Client: What chemical problem does this site on XisI, a protein from an Acidobacteriota bacterium, pose for an antibody?

Consultant: It mixes exposed aromatic and aliphatic side chains with charged and polar ones. A binder has to cover the greasy parts while offering partners to the polar groups it takes out of water.

Client: The target sequence is: MDKLKKYREILRSIILRYANYNPSYSKTDWLPICDDERGEYLLVDVGWKENEERTYLTVFHFRIKNDKIYVEQDNTDASPVQQMLDAGVPKEDIVLAFYSPSHRKLTDFALA

The starting antibody Fv is: VH: QVQLQESGPGLVKPSETLSLTCTVSGSSLSVFIWHWVRQPPGKGLEGLGVIFYSGKSAYNSALMSRVTISKDNSKSQVSLKMSSLTAADTAVYYCARQGHNFALSVWGQGTTVTVSS VL: DIQMTQSPSSLSASLGDRVTISCSASQGDSRRLNWYQQKPDGTVKLLIYYHTRLRSGVPSRFSGSGSGTDYTLTISSLQPEDIATYYCQQFDLFLATFGGGTKLEIK

Modelled complex:
Amino acid sequence: MDKLKKYREILRSIILRYANYNPSYSKTDWLPICDDERGEYLLVDVGWKENEERTYLTVFHFRIKNDKIYVEQDNTDASPVQQMLDAGVPKEDIVLAFYSPSHRKLTDFALA
Amino acid sequence: QVQLQESGPGLVKPSETLSLTCTVSGSSLSVFIWHWVRQPPGKGLEGLGVIFYSGKSAYNSALMSRVTISKDNSKSQVSLKMSSLTAADTAVYYCARQGHNFALSVWGQGTTVTVSS
Amino acid sequence: DIQMTQSPSSLSASLGDRVTISCSASQGDSRRLNWYQQKPDGTVKLLIYYHTRLRSGVPSRFSGSGSGTDYTLTISSLQPEDIATYYCQQFDLFLATFGGGTKLEIK
């Protein structure tokens, strides 16, 4: 219980910090979506560029699943995973879910 | 601020073994995947290989018999060894970090290696 | 094995011109196509990842587009500092595979 409350706070903090970084050259919205009940934490880049190109993609998607953090998407040049480690999440509780299950074997993180 | 710095000999003789070190500051080696890339004079960029979180490596198939990539997490170093050098191995050698966005987001400045008798 | 073809291999353009560089991959749509800029001093920087996403700090005159096997890098108004060689890149079973490069010069 206390572990999962800590993980929710960590993931919410990461999502909200990056939502405040919305680049000044961007015309799109960076929408933080934090659902503690479902354990879903997203940062979504939504809108239209000046050239009328559609922007709709997930910048971050983290999930609390099986008492672990699943990193489903990281479309940044930063490292939210390092921030999780620095906040005290052990690597055994982090799944790099943007890799296939067979490719996760090449990591030191949890397989599932 | 993440910085990558390649170091090693600038001049080596044919048939010898090249040893290069990439020293990393501001980043943990164990969270990312690390690459070596080279560029012969007047030519394009060529990926040499990668080292994964676990310390396992994968190599360019044309070079895999001659190339070894290793890392030392405690020293924050990624190393390249290449045996049986020829003049064709003359190049600028870069190390780079692969981000979780599946791009080489951070590069070293490169180190020039000349293979000459 | 993924083969990547860039065109043109070299390009001369005037300041303020719109510049387009093409990259074609031999295998299907990964959407994980990246663009890099190599300055004359050898410095290499990521410009665009996931075929359209600008890296933080990259000027908005740079844009990427494409789908399937065909991708483009566009500079909407060429500036003097854009003199560089540009590379597209994908990963082939973890290995970084680069296009042949496009050398951009100012007339």

Consultant: Numbering runs sequentially along each chain. All structures and changes in binding here are computed, with none measured. Each mutant is compared with the template, the best design so far, which stays in place unless a mutant improves on it.

Client: What do light-chain Thr52Asn and Arg53Tyr do together in CDR-L2?

Consultant: This mutant is expected to be a much stronger binder and becomes the template. Thr52 only grazes target Lys49 and Glu53, whereas Asn52 rests against the lysine and hydrogen-bonds to the glutamate. Tyr53 trades arginine's salt bridge with target Asp45 for a hydrogen bond and close packing, while still covering Leu57. Either substitution could supply the gain.

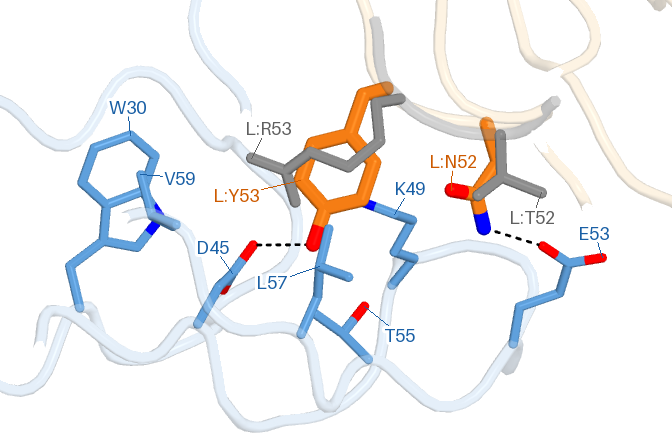
Light-chain Thr52Asn and Arg53Tyr near target Asp45, Lys49, Glu53 and Leu57, with old side chains gray, new ones orange and target residues blue. Only one of the repeated predictions is pictured each time, with dashes for its possible hydrogen bonds; only those that persist from model to model count as bonds in the text.

Client: How about heavy-chain Val31His with light-chain Asn52Tyr?

Consultant: The pair is predicted to destabilize the complex greatly. In CDR-H1, residue 31 shifts from target Gln82 to Leu85 and Phe109. Light-chain Tyr52 hydrogen-bonds to target Ser26 in place of Glu53, and heavy-chain bonds to target Tyr99 and Asp74 disappear. The larger side chains may disturb the overall fit.

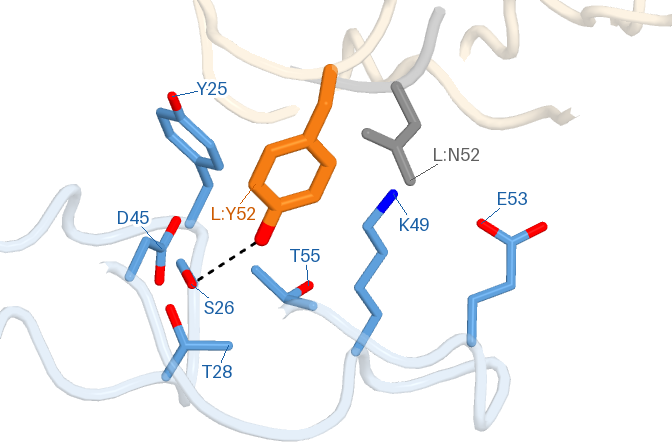
Light-chain Asn52Tyr near target Ser26, Lys49 and Glu53.

Client: And heavy-chain Tyr53Trp with light-chain Tyr50Leu?

Consultant: That is expected to be a weaker binder. In CDR-H2, tryptophan keeps target Leu96, Tyr99 and Thr107 and adds Leu106, but loses Phe109 and the hydrogen bond to Tyr99. Light-chain residue 50 leaves target Leu57 for Asn75, a polar neighbor for leucine. Either could be responsible.

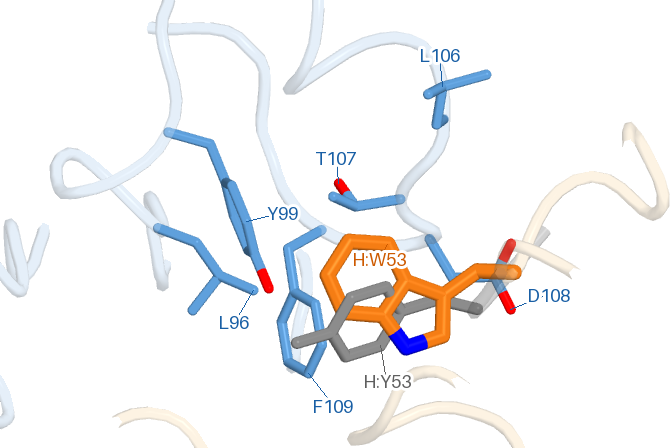
Heavy-chain Tyr53Trp among target Leu96, Tyr99, Leu106, Thr107 and Phe109.

Client: What about heavy-chain Ser30Asp in CDR-H1?

Consultant: It is predicted to be very harmful. Serine just brushes target Phe109, while aspartate forms a salt bridge with Lys91. The contacts don't explain the loss, though an exposed ion pair may not repay the cost of partly dehydrating a charge.

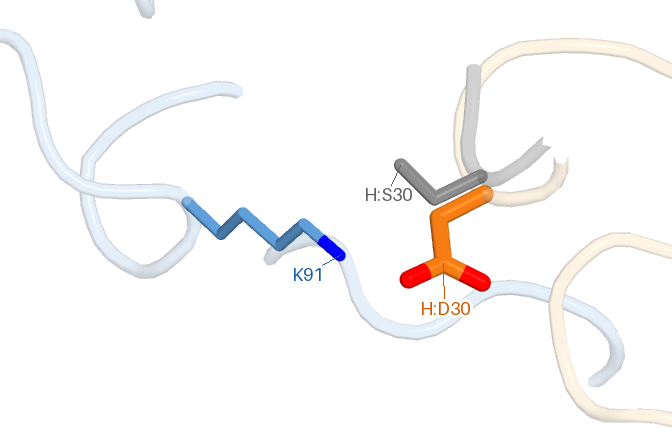
Heavy-chain Ser30Asp beside target Lys91.

Client: How does heavy-chain Phe32Gln fare in the same loop?

Consultant: It is predicted to destabilize the complex. Phenylalanine lies against target Ser79, which glutamine scarcely reaches. A flat, rigid ring probably covers this spot better than a flexible amide.

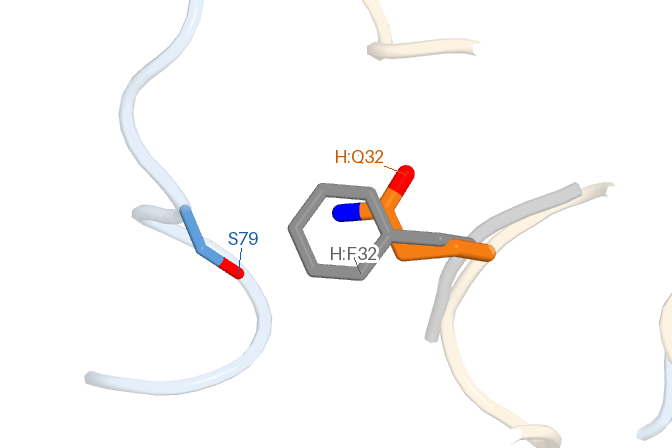
Heavy-chain Phe32Gln beside target Ser79.

Client: What happens with light-chain Tyr50His in CDR-L2?

Consultant: Expect a much weaker binder. Tyrosine covers target Leu57, but the smaller, more polar histidine hardly meets it, and light-chain Arg32 loses its hydrogen bond to target Asn75. Since leucine also gives up Leu57, tyrosine's reach seems to matter.

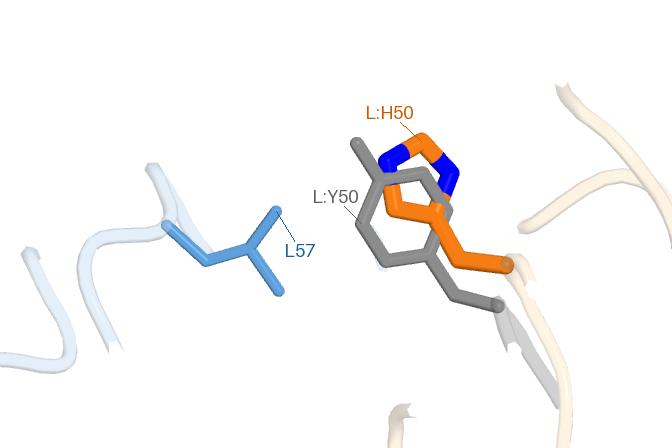
Light-chain Tyr50His beside target Leu57.

Client: And light-chain Arg32Leu in CDR-L1?

Consultant: This is predicted to be very harmful. Arginine hydrogen-bonds to target Asn75, which a leucine side chain cannot do. The mutant's position on the target is too uncertain to describe new contacts, so that explanation is tentative.

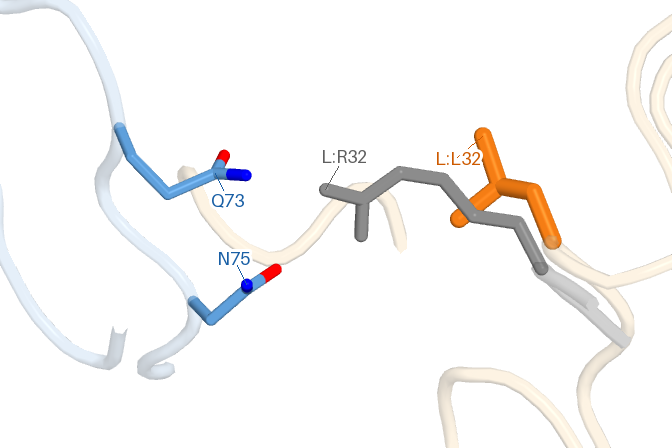
Light-chain Arg32Leu near target Gln73 and Asn75.

Client: What do heavy-chain Ser28Glu and Phe102Trp do?

Consultant: Together they are predicted to destabilize the complex greatly. Residue 28 only skims target Gln82 in either form. In CDR-H3, Phe102 sits against both target Phe98 and Tyr99, while tryptophan retains only Tyr99. A poor fit of the larger ring is plausible, but the added charge may contribute.

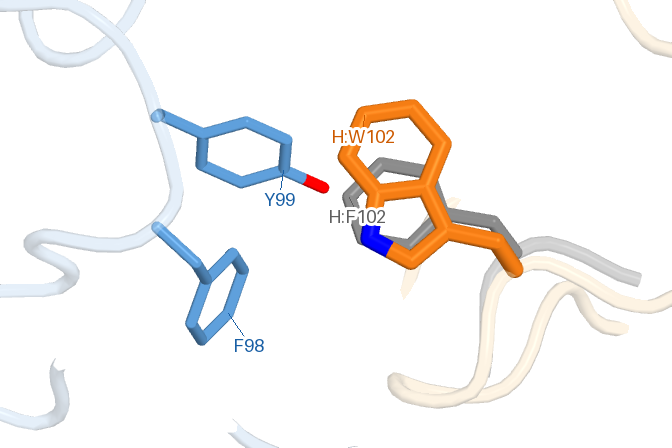
Heavy-chain Phe102Trp beside target Phe98 and Tyr99.

Client: How about light-chain His51Ala with Asn52Ser?

Consultant: The mutant is expected to be a much weaker binder. Alanine loses histidine's faint contact with target Glu53. Serine gives up asparagine's bond to Glu53 and its packing against Lys49, holding that lysine only through a backbone hydrogen bond. Heavy-chain Asn101 also loses contacts with target Thr76 and Asp77. The shorter side chains may lack reach, though their effects can't be separated.

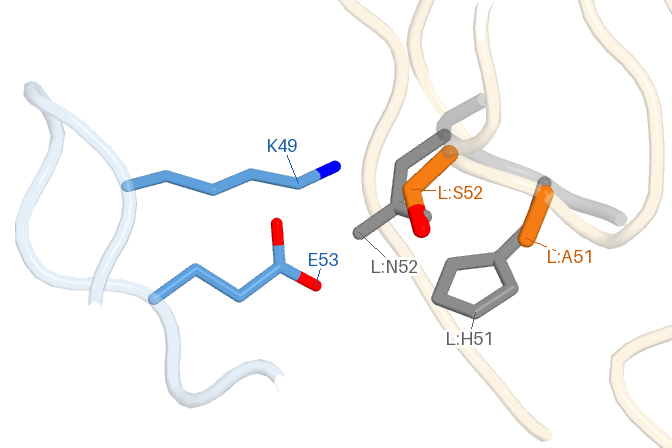
Light-chain His51Ala and Asn52Ser near target Lys49 and Glu53.

Client: What about heavy-chain Tyr53Met?

Consultant: It is predicted to stabilize the complex, and this mutant becomes the template. Tyrosine touches target Leu96, Tyr99, Thr107 and Phe109 and hydrogen-bonds to Tyr99, while methionine keeps only Thr107. However, heavy-chain Val31 now meets target Val81, and heavy-chain Ile33 meets Tyr99. A slimmer, flexible side chain may let its neighbors settle closer.

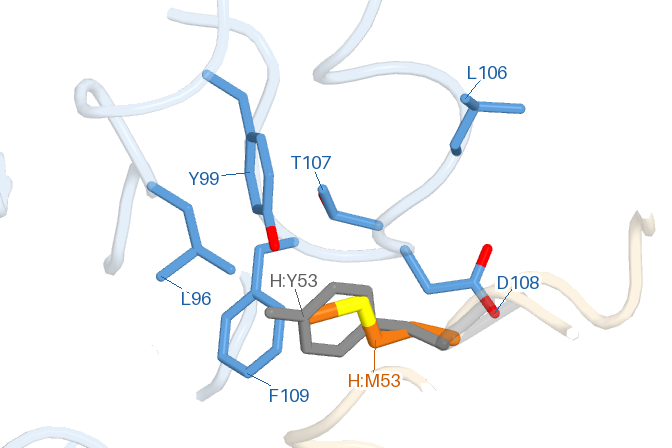
Heavy-chain Tyr53Met among target Leu96, Tyr99, Thr107 and Phe109.

Client: And heavy-chain Ile33Glu in CDR-H1?

Consultant: This is predicted to be helpful, so it joins the template. Isoleucine simply leans on target Tyr99, whereas glutamate hydrogen-bonds to both Tyr99 and His103. Heavy-chain Met53 also gains target Leu96, Tyr99 and Phe109. The carboxylate probably suits the polar edges of those tyrosine and histidine rings.

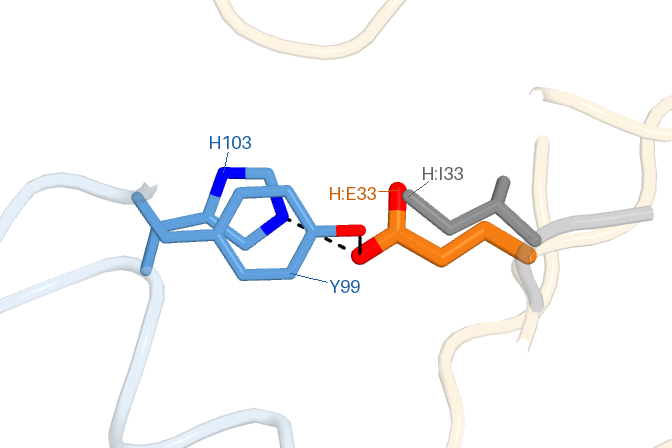
Heavy-chain Ile33Glu with target Tyr99 and His103.

Client: What comes of heavy-chain Phe32Ala with light-chain Ser56Asp?

Consultant: The result is expected to be a weaker binder. Alanine loses the ring's contact with target Ser79, and heavy-chain Val31 leaves target Val81. Light-chain residue 56 makes no lasting contact either way. The missing ring is the likelier cause, given the glutamine result.

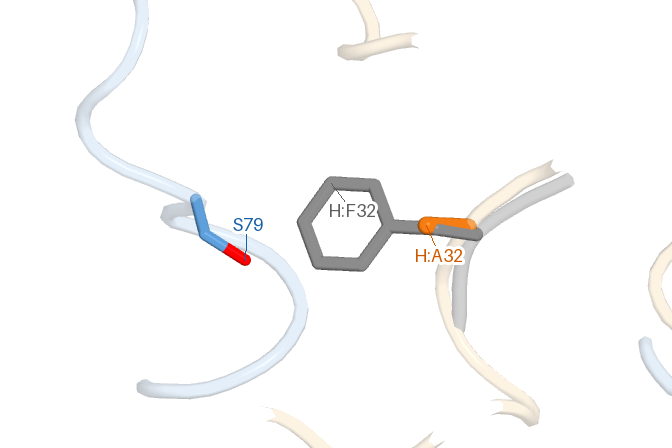
Heavy-chain Phe32Ala beside target Ser79.

Client: What about light-chain Arg55Ala in CDR-L2?

Consultant: It is predicted to be harmless, with no gain either, so the template stays. Arginine's salt bridge to target Asp77 disappears and alanine puts nothing in its place. That ion pair apparently adds little, perhaps because water satisfies both charges about as well.

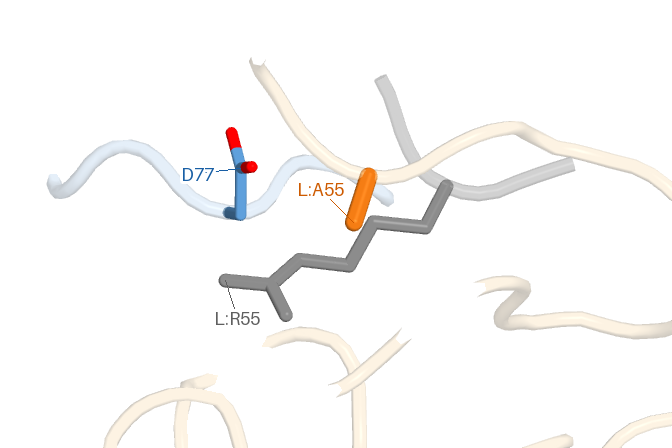
Light-chain Arg55Ala near target Asp77.

Client: And heavy-chain Phe32Tyr?

Consultant: Predicted binding is about the same, and phenylalanine stays. Packing against target Ser79 gives way to a hydrogen bond with it, while heavy-chain His100 loses its bond to target Asp74. Either aromatic ring seems adequate here.

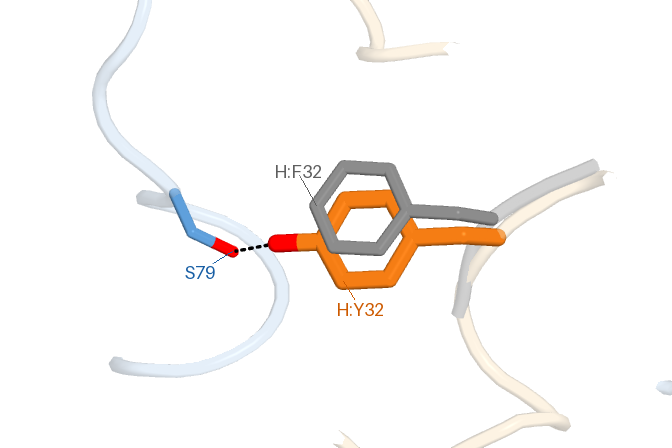
Heavy-chain Phe32Tyr beside target Ser79.

Client: How do heavy-chain His100Lys and light-chain Tyr53Arg fare?

Consultant: They are predicted to destabilize the complex greatly. In CDR-H3, lysine forms a salt bridge with target Asp74 and bonds to the Ala78 backbone, but loses histidine's contact with Val81. Neighboring heavy-chain Asn101 no longer lies against target Asn75 and Thr76. Light-chain Arg53 abandons target Asp45 and Leu57, merely grazing Asn75. Both lost rings may matter.

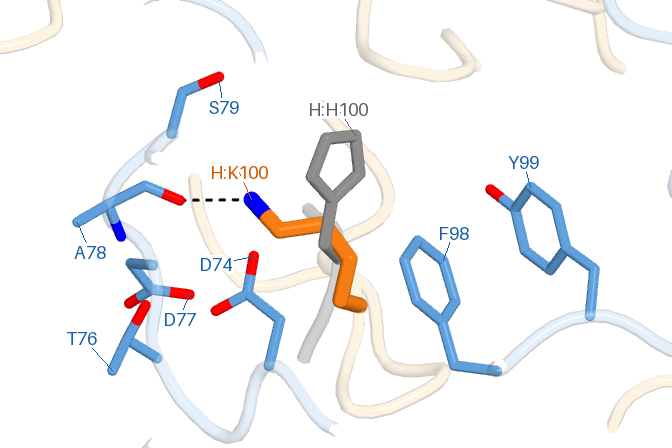
Heavy-chain His100Lys near target Asp74, Ala78 and Phe98.

Client: What does heavy-chain Ser30Thr do?

Consultant: It is predicted to be harmless but no better, so serine stays. Serine brushes target Lys91 and Phe109, and threonine hydrogen-bonds to Lys91. Heavy-chain Val31 loses target Val81 and His100 loses its bond to Asp74, possibly offsetting that. As with aspartate, engaging this lysine brings no predicted benefit.

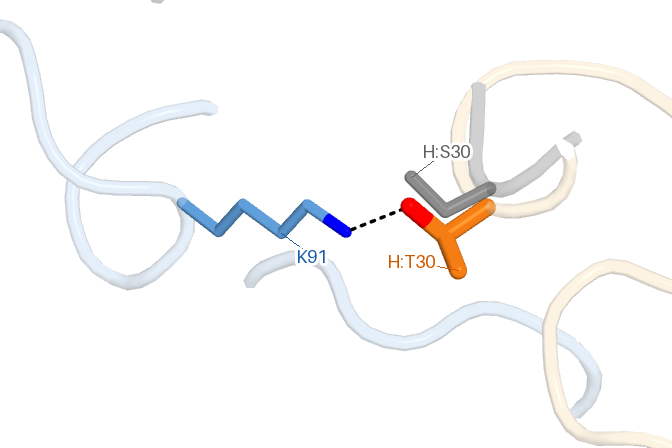
Heavy-chain Ser30Thr beside target Lys91.

Client: And heavy-chain Met53Val with Phe102Val?

Consultant: This mutant is expected to be a much weaker binder. Val53 keeps target Thr107 but loses Leu96, Tyr99 and Phe109, while Val102 keeps Tyr99 but loses Phe98. Hydrogen bonds to target Asp74 and Asp45 also go. Two short side chains probably leave the hydrophobic patch underfilled, though neither can be singled out.

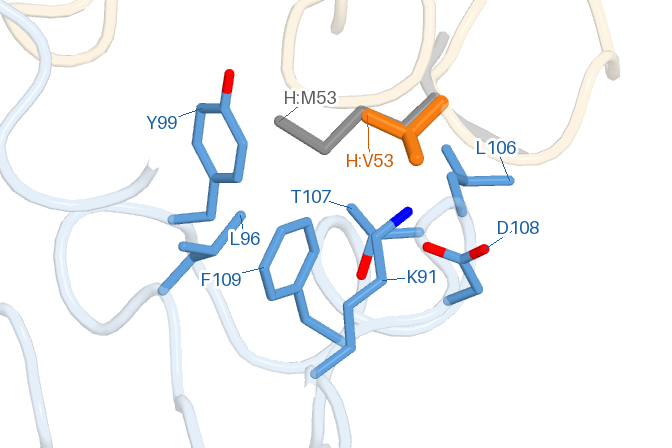
Heavy-chain Met53Val among target Leu96, Tyr99, Thr107 and Phe109.

Client: What about heavy-chain Met53Gln with light-chain Tyr53Phe?

Consultant: The complex is predicted to be about as stable, so the template stands. Glutamine keeps target Thr107 and hydrogen-bonds to Tyr99, giving up Leu96 and Phe109. Phenylalanine still covers target Leu57 but cannot bond to Asp45. The ring may matter more than its hydroxyl, unless the two substitutions offset each other.

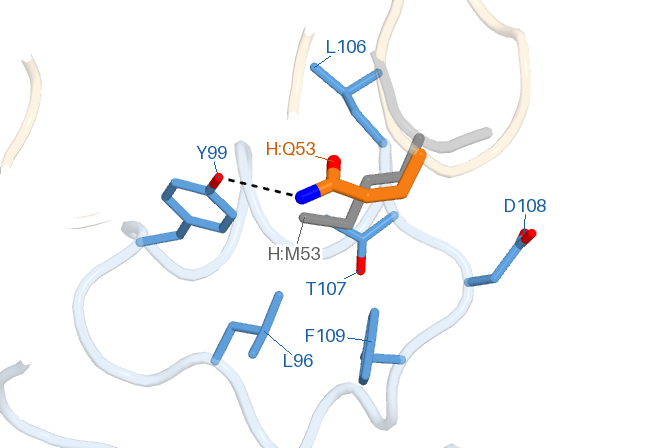
Heavy-chain Met53Gln among target Leu96, Tyr99, Thr107 and Phe109.

Client: Which design is best overall?

Consultant: The one carrying light-chain Thr52Asn and Arg53Tyr with heavy-chain Tyr53Met and Ile33Glu. It is expected to be a much stronger binder than the start, and its interface is modelled with confidence.

Its sequence is: VH: QVQLQESGPGLVKPSETLSLTCTVSGSSLSVFEWHWVRQPPGKGLEGLGVIFMSGKSAYNSALMSRVTISKDNSKSQVSLKMSSLTAADTAVYYCARQGHNFALSVWGQGTTVTVSS VL: DIQMTQSPSSLSASLGDRVTISCSASQGDSRRLNWYQQKPDGTVKLLIYYHNYLRSGVPSRFSGSGSGTDYTLTISSLQPEDIATYYCQQFDLFLATFGGGTKLEIK

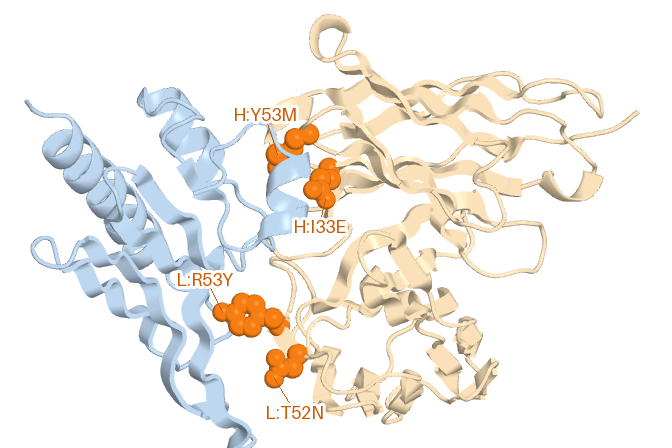
The whole final complex, with the target pale blue, the binder pale orange and side chains that differ from the start as orange spheres.

Client: So what does this target want from a binder?

Consultant: On the heavy chain, the predictions favor a long, unbranched side chain such as Met53 at the target patch around Leu96 and Phe109, and Glu33 to accept hydrogen bonds from target Tyr99 and His103. They favor an aromatic residue 32 over target Ser79 and a small, neutral residue 30. Heavy-chain His100 at target Asp74 and Phe102 across target Phe98 and Tyr99 look worth keeping, though the evidence comes from paired substitutions.

On the light chain, they favor Tyr50 and an aromatic residue 53 over target Leu57, and Arg32 near target Gln73 and Asn75. Asn52 also looks useful, although its contacts with target Lys49 and Glu53 are not prominent in the final model.

They argue against trimming those rings, introducing tryptophan at heavy-chain 53 or 102, or chasing salt bridges for their own sake. The one gained at target Lys91 comes with much weaker predicted binding, and the one at Asp77 appears dispensable.